# Fitting a nanobody to an archaeal thioredoxin-like protein

How do you grip a surface that mixes grease with charge? On our target, an archaeal thioredoxin-like fold domain-containing protein, the site is a largely hydrophobic helix flanked by loops, with glutamates scattered among the nonpolar side chains. A binder has to cover the oily patches without stranding a charge away from water.

The target: MKIQLFTQRECAKCPPAKEIVNQLNTEHGIDMVEFDVETVDGMAEAAYYGILSTPSVVLVDGVGDEIISWRGVSPDKAKIVSLLRENQ

The starting nanobody: EVQLVESGGGLVQPGGSLRLSCAASGRTSDIGAMGWFRQAPGQEREFVALIFLRGDFTDYSDSAKGRFTISRDNAKNTVYLQMNSLKPEDTGVYFCAAADARTPGGVYWGQGTQVTVSS

Predicted structure:
């Protein structure tokens, strides 16, 4: 289970999303990757997961399939923690 | 497979304008996003603009904001970059990139078109 965080350089709503994802990583040890859509790799991943706004968060399983996402908003920390416990 | 062909580059004086085109062919129905990147000699390739083809989302680098406009003609499978108020620092090779919505990390690149802004 991995968190994908999609951001861009000029993004007023991104700092709260980054904080939540960082807390999940440090407090619960969930893997995370941040994609800057202003890079070719970030654009490619955003296209694959259908990202149309930032911030966006996609929680993926071990093969990269979407479990749940938050698009244009910060993620729900408690929901992600609940999903971690269900997959244990 | 997708092929991308850029055109519209050239030599222009500071303050001038150019319109770049990126024509996509092949399996274009799976393209989710297209963007422009540029590379000056001795520099890394840098982001200029992107457009997501399934929405109204566009994004620009700080240097492009207010001067450049990315747009699409869906009927022609073509993306444009209108570049106004050109400066010498805009000089470089402009590459079109297309991101495949069906393959993680899937990207196609054009061969590039040269833009030269000099007095």
């Amino acid at each position: 289970m991995k968190i994908q965080l999609f951001t861009q350089r000029e993004c007023a709503k991104c700092p709260p999303a980054k904080e939540i994802v960082n807390q999940l990583n440090t407090e619960h040890g969930i893997d995370m990757v941040e994609f800057d859509v202003e890079t070719v790799d970030g654009m490619a991943e955003a296209a694959y997961y259908g990202i149309l706004s930032t911030p966006s968060v996609v929680l993926v399983d071990g093969v990269g399939d979407e479990i749940i996402s938050w698009r244009g908003v910060s993620p729900d920390k408690a929901k992600i923690v609940s999903l971690l416990r269900e997959n244990q | 497979e997708v092929q991308l062909v850029e055109s519209g580059g050239g030599l222009v004086q500071p303050g001038g304008s150019l319109r770049l085109s990126c024509a996509a062919s092949g399996r274009t129905s799976d393209i989710g996003a297209m963007g422009w990147f540029r590379q000056a000699p001795g520099q890394e390739r840098e982001f200029v603009a992107l457009i997501f083809l399934r929405g109204d989302f566009t994004d620009y680098s700080d240097s492009a904001k207010g001067r450049f406009t990315i747009s699409r003609d869906n009927a022609k499978n073509t993306v444009y970059l209108q570049m106004n108020s050109l400066k010498p620092e805009d000089t470089g090779v402009y590459f079109c990139a297309a991101a495949d919505a069906r393959t993680p990390g899937g990207v196609y690149w054009g061969q590039g078109t040269q833009v030269t802004v000099s007095s």

Every structure and outcome here is a prediction, and none rests on a binding measurement. Numbering runs sequentially along each chain, with no antibody scheme. Mutations are always in the nanobody, and each round builds on the current lead, the best design so far.

## Round 1: F52R

F52, in CDR2, rests against target A46 and L52. There is reason to expect that F52R makes binding much weaker.

Arginine keeps target L52 but loses A46, and the nanobody's L50 and D59 slip off target V37 and E38. A flexible, charged chain is probably a poor substitute for a ring on this nonpolar patch.

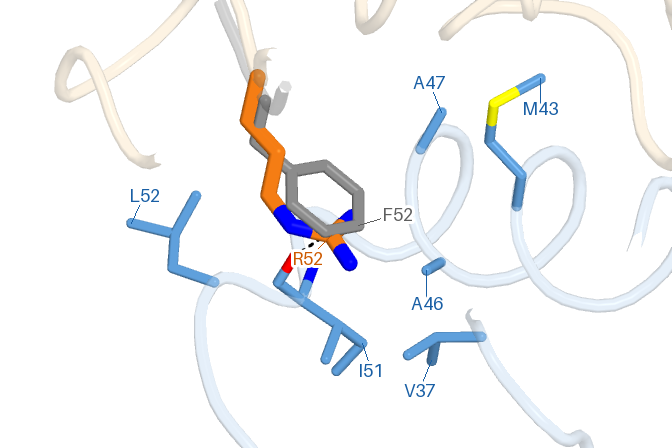
F52R near target A46 and L52, with the old side chain in gray, the new one in orange and target residues in blue. Here and below, any dashes link polar atoms that lie close in one sampled model; the description keeps to bonds found in a majority of the models.

## Round 2: G105V

G105, in CDR3, makes a backbone hydrogen bond to target E45. One would expect the G105V variant to bind about as tightly as the current lead, which stays in place.

The bond disappears and valine only grazes target A44. Small gains and losses elsewhere may cancel out.

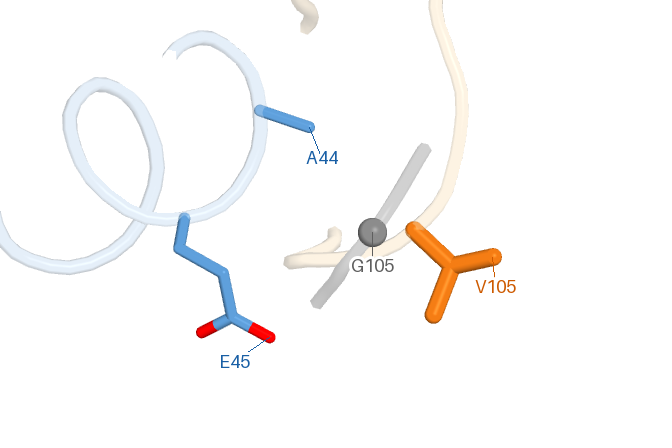
G105V beside target A44 and E45.

## Round 3: G105K

The same glycine, with its bond to target E45, now becomes lysine. Given G105K, the variant is expected to roughly equal the current lead in binding, and glycine stays.

Lysine brushes target A44 and E45 without forming a salt bridge. Both substitutions shed the backbone bond at no apparent cost, suggesting that it contributes little.

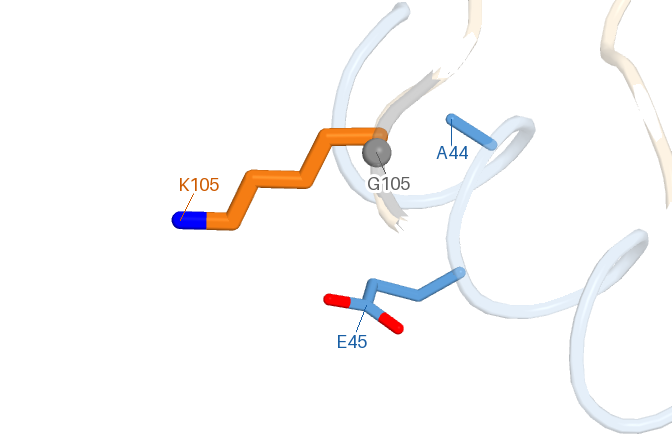
G105K beside target A44 and E45.

## Round 4: G55N

G55, in CDR2, lies just within reach of target L52. For the G55N variant, the modelled interface binds better, making it the current lead.

Asparagine leans on target L52 and hydrogen-bonds to its backbone. The nanobody's R54 also settles against that leucine, while F57 leaves it and A99 leaves target A44. The gain plausibly comes from engaging both the side chain and the backbone of one residue.

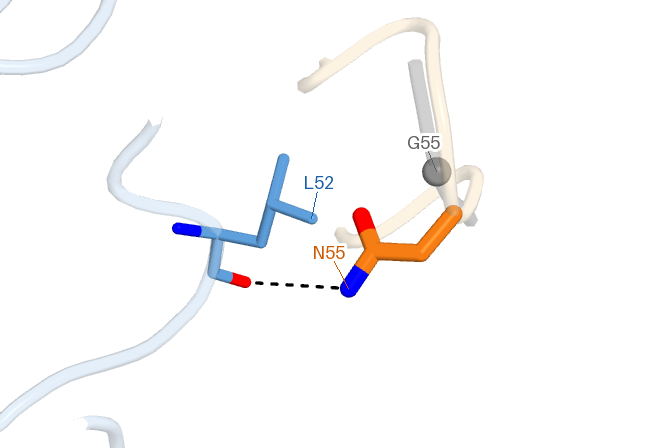
G55N next to target L52.

## Round 5: G35L

G35, in CDR1, makes only glancing contact with target M43. There is reason to expect that G35L weakens binding severely.

No reliable bound arrangement emerges. The nanobody's A33, F37 and A99 already surround that methionine, so there may be no room for leucine.

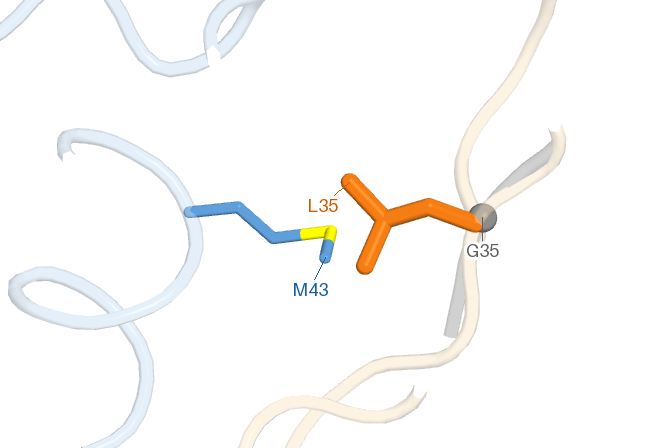
G35L near target M43, with the variant laid onto the earlier design's pose.

## Round 6: A33I

A33, also in CDR1, sits against target M43. One would expect the A33I variant to bind more weakly than the current lead.

Isoleucine reaches further, adding target A46 and A47, but the nanobody's F52 loses A46 and its F37 loses target T39. The extra bulk may displace useful neighbours, though the contacts do not settle it.

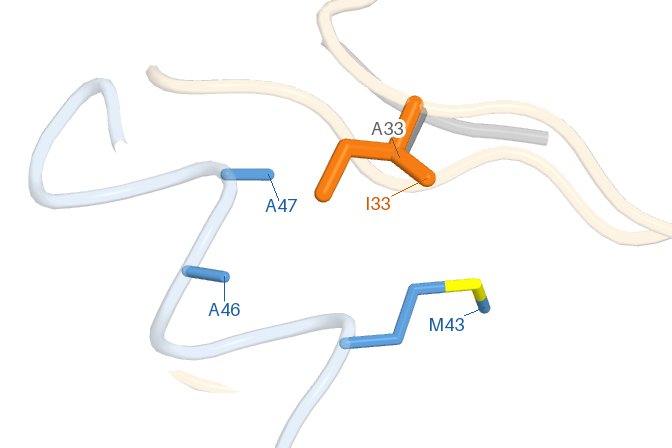
A33I against target M43, A46 and A47.

## Round 7: F52G + T103H + P104E + V107L

F52 covers target A46 and L52. In CDR3, T103 skims target Y48, P104 rests on it, and V107 meets target V40 and A44. Given these mutations, the variant is expected to fall far short of the current lead in binding.

Its placement on the target is uncertain. Deleting the F52 ring and bringing a glutamate near target E45 are both suspects, but the effects cannot be separated.

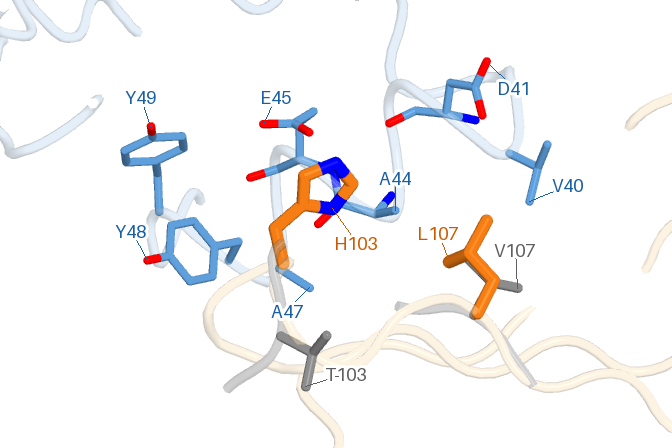
V107L and T103H near target V40, A44 and Y48, with the variant laid onto the earlier design's pose.

## Round 8: A33I + M34V + P104R + G106T

A33 contacts target M43 and P104 contacts target Y48, while M34 and G106 only brush target M43 and A44, respectively. For this variant, the interface is predicted to bind better, and all four mutations enter the current lead.

R104 forms a salt bridge with target E45 and lies along Y48 and Y49, a natural setting for a long chain with a flat, positive tip. I33 again spans target M43, A46 and A47, while V34 and T106 make no lasting contact. Arginine is an attractive explanation, but this round cannot assign credit. Notice that A33I, unfavorable alone, belongs to a favorable combination.

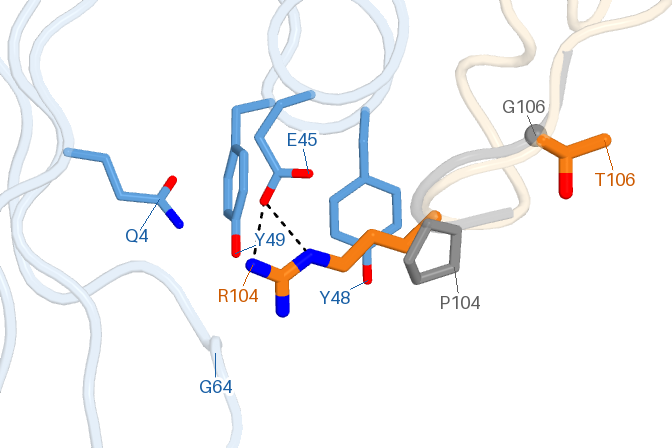
P104R and G106T near target E45, Y48 and Y49.

## Round 9: L50R + D59S + A101V + R102F

L50 touches target V37. D59 hydrogen-bonds to target Q8 and lies against E38, despite their like charges. A101 grazes target A47 and Y48, and R102 grazes Y48. There is reason to expect that this set makes binding far weaker.

R50 hydrogen-bonds to target Q8 and the V37 backbone, S59 disengages, V101 meets target A47, and F102 stays peripheral. Meanwhile, R54 and N55 both release target L52, a loss that may outweigh the new bonds.

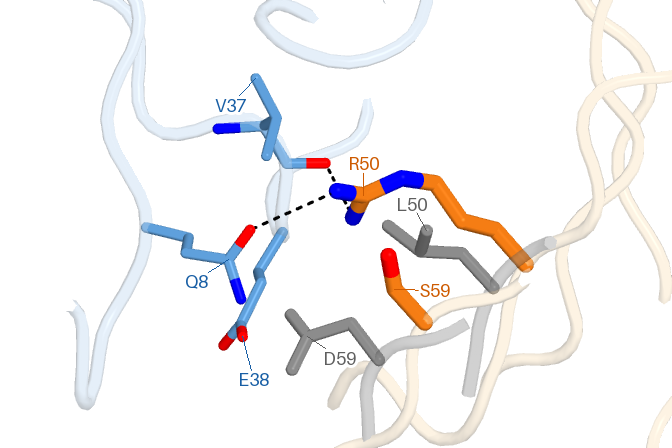
L50R and D59S near target Q8, V37 and E38.

## Round 10: I33T + N55T + F57Y + T103Y

I33 spans target M43, A46 and A47, N55 holds target L52, F57 rests on target Q8, and T103 skims target Y48. One would expect this variant to bind much more weakly than the current lead.

T55 preserves the backbone bond and Y57 hydrogen-bonds to target Q8 and T54. However, T33 retains only target M43, Y103 finds no stable partner, and V107 leaves target A44. Reduced nonpolar coverage of the helix is one possible cause.

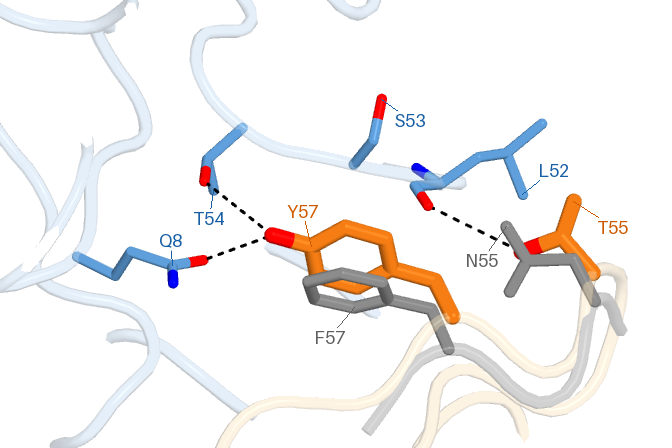
F57Y and N55T near target Q8, L52, S53 and T54.

## Round 11: G35D

We return to G35, at the fringe of target M43. Given G35D, the variant is expected to trail the current lead in binding by a wide margin.

Aspartate presses against the methionine, while I33 loses target A46 and A47 and D59 loses target E38. Burying a carboxylate is probably costly, but since leucine also fares badly, lack of space is the simpler shared explanation.

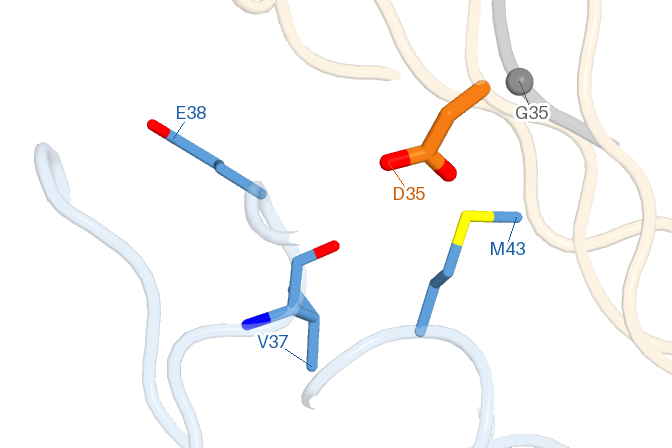
G35D near target V37, E38 and M43.

## Round 12: F52M + N55K + A99I + R104H

F52 now contacts target I51 and L52, N55 bonds to the L52 backbone, A99 touches target M43, and R104 pairs with target E45. For this variant, the interface is predicted to bind far worse.

The modelling yields no trustworthy complex. With both CDR2 and CDR3 contacts altered together, no single mutation can be blamed.

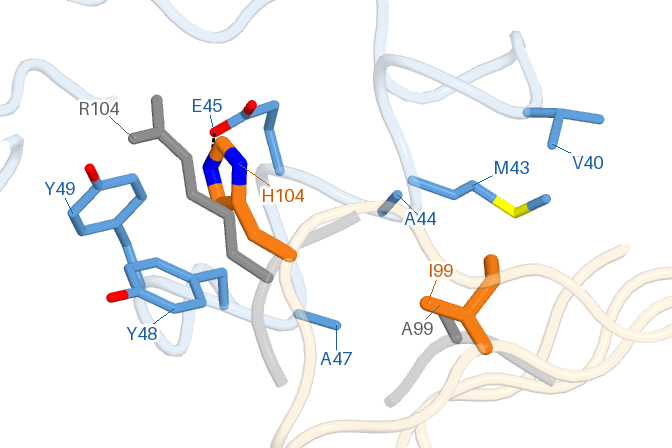
R104H and A99I near target M43, A44, E45, Y48 and Y49.

## Round 13: I33E

I33 covers target M43, A46 and A47. There is reason to expect that I33E makes binding weaker.

Glutamate keeps target M43 and A47 but loses A46. Its charge has no partner among these nonpolar side chains, which likely makes giving up water expensive.

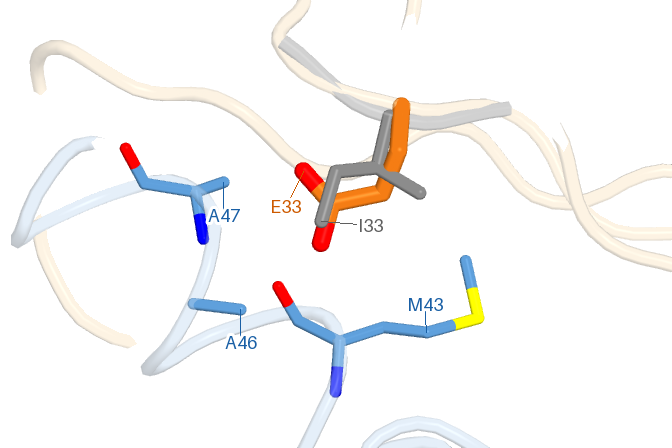
I33E against target M43, A46 and A47.

## Round 14: I33V + F52I + N55P + D100S

I33 lies on the target helix, F52 on target I51 and L52, and N55 on L52, while D100 skirts target A44, A47 and Y48. One would expect this variant to bind less tightly than the current lead.

V33 loses target A46, I52 loses target I51, and proline cannot reproduce the hydrogen bond of N55. S100 remains marginal. These losses may add up, despite a new bond from R104 to target Q4.

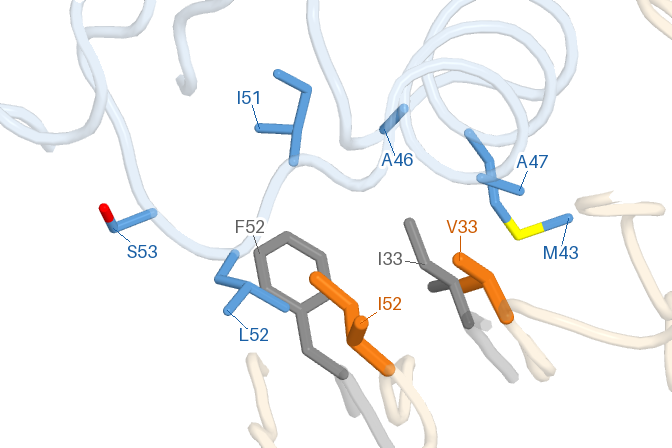
I33V and F52I near target M43, A46, A47, I51 and L52.

## Round 15: R104N

R104 bridges to target E45 and lies along Y48 and Y49. Given R104N, the variant is expected to fall well below the current lead in binding.

No dependable binding geometry is found. Asparagine lacks both the charge and the reach of arginine, and this single change supports the idea that the lead relies on R104.

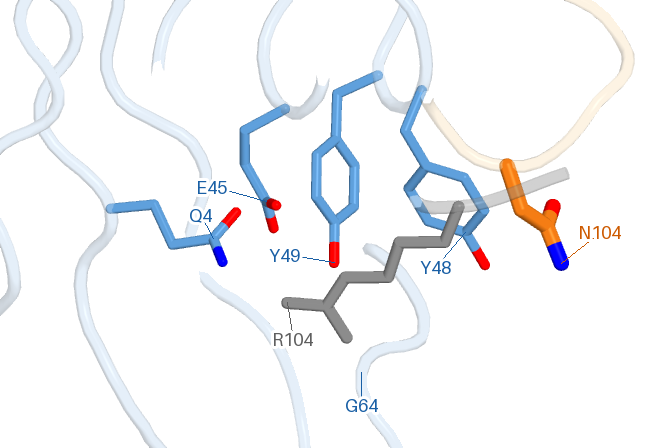
R104N near target E45, Y48 and Y49.

## Round 16: N55D

N55 touches target L52 and hydrogen-bonds to its backbone. For the N55D variant, the computed interface binds much worse.

Aspartate keeps the touch but loses the bond, and R54 and D59 lose target L52 and E38, respectively. The shape is nearly identical, so the likely cause is trading a hydrogen-bond donor for a negative charge.

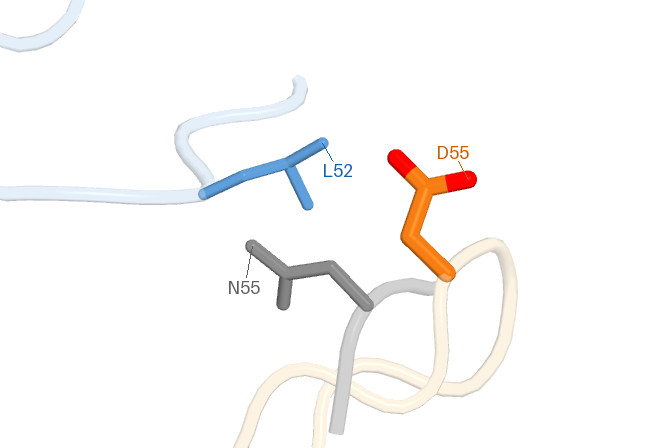
N55D next to target L52.

## Round 17: R102F

R102, in CDR3, only just reaches target Y48. There is reason to expect that R102F makes binding stronger, and it joins the current lead.

Phenylalanine is just as peripheral, but R104 gains a hydrogen bond to target Y49. The benefit may be indirect, through the shape of the loop, since the contacts of F102 do not explain it. Its unfavorable companions in round 9 apparently masked any gain.

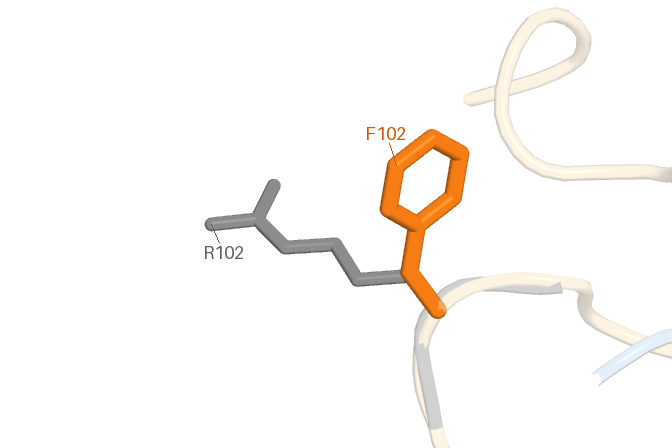
R102F, with no target residue close enough to be drawn.

## Round 18: F52W

F52 nestles against target I51 and L52. One would expect the F52W variant to bind far more weakly than the current lead, so phenylalanine stays.

Tryptophan trades target I51 for V37. L50 loses that valine, D59 loses target E38, and N55 loses its backbone bond. The larger ring seems to push its neighbours out of position.

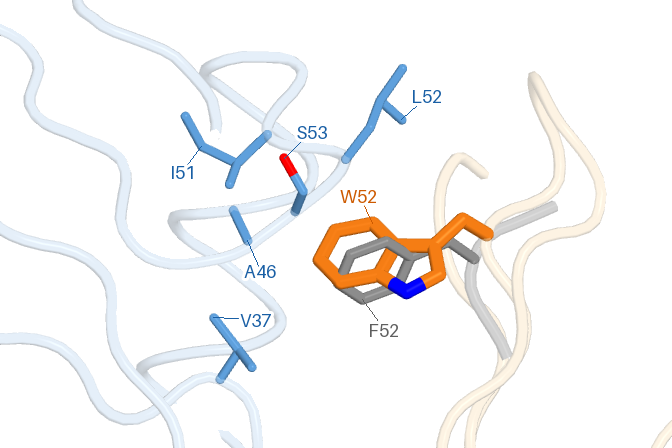
F52W among target V37, A46, I51, L52 and S53.

## The final design

The best design is the round 17 lead, carrying A33I + M34V + G55N + R102F + P104R + G106T. It is predicted to bind far better than the start, with a confidently modelled interface.

Its sequence: EVQLVESGGGLVQPGGSLRLSCAASGRTSDIGIVGWFRQAPGQEREFVALIFLRNDFTDYSDSAKGRFTISRDNAKNTVYLQMNSLKPEDTGVYFCAAADAFTRGTVYWGQGTQVTVSS

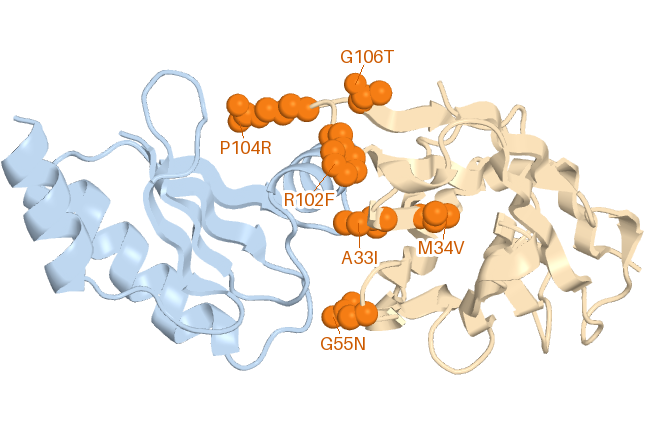
The final complex, with the target in pale blue, the nanobody in pale orange and side chains that differ from the start as orange spheres.

## What this target wants

The predictions favor a close nonpolar fit over the target helix. Nanobody F37, V107 and W109 cover target V40, while I33, F37 and A99 surround target M43. Position 35 is best left as glycine, and position 33 uncharged, although isoleucine there is supported only in the context of the round 8 mutations.

At target I51 and L52, the models favor phenylalanine at nanobody position 52, with a neutral hydrogen-bond donor, asparagine, at 55. At target E45, Y48 and Y49, they favor arginine at 104. Phenylalanine is preferred to arginine at 102, and 105 tolerates both substitutions tried.

Nanobody F47, L50, F57 and D59 cover target Q8, V37 and E38, while D62 and K65 form salt bridges with target R9 and E10, though none of these is tested alone. The predictions argue against crowding target M43, placing charge on the nonpolar patches, and adding contacts that dislodge the hold on target L52.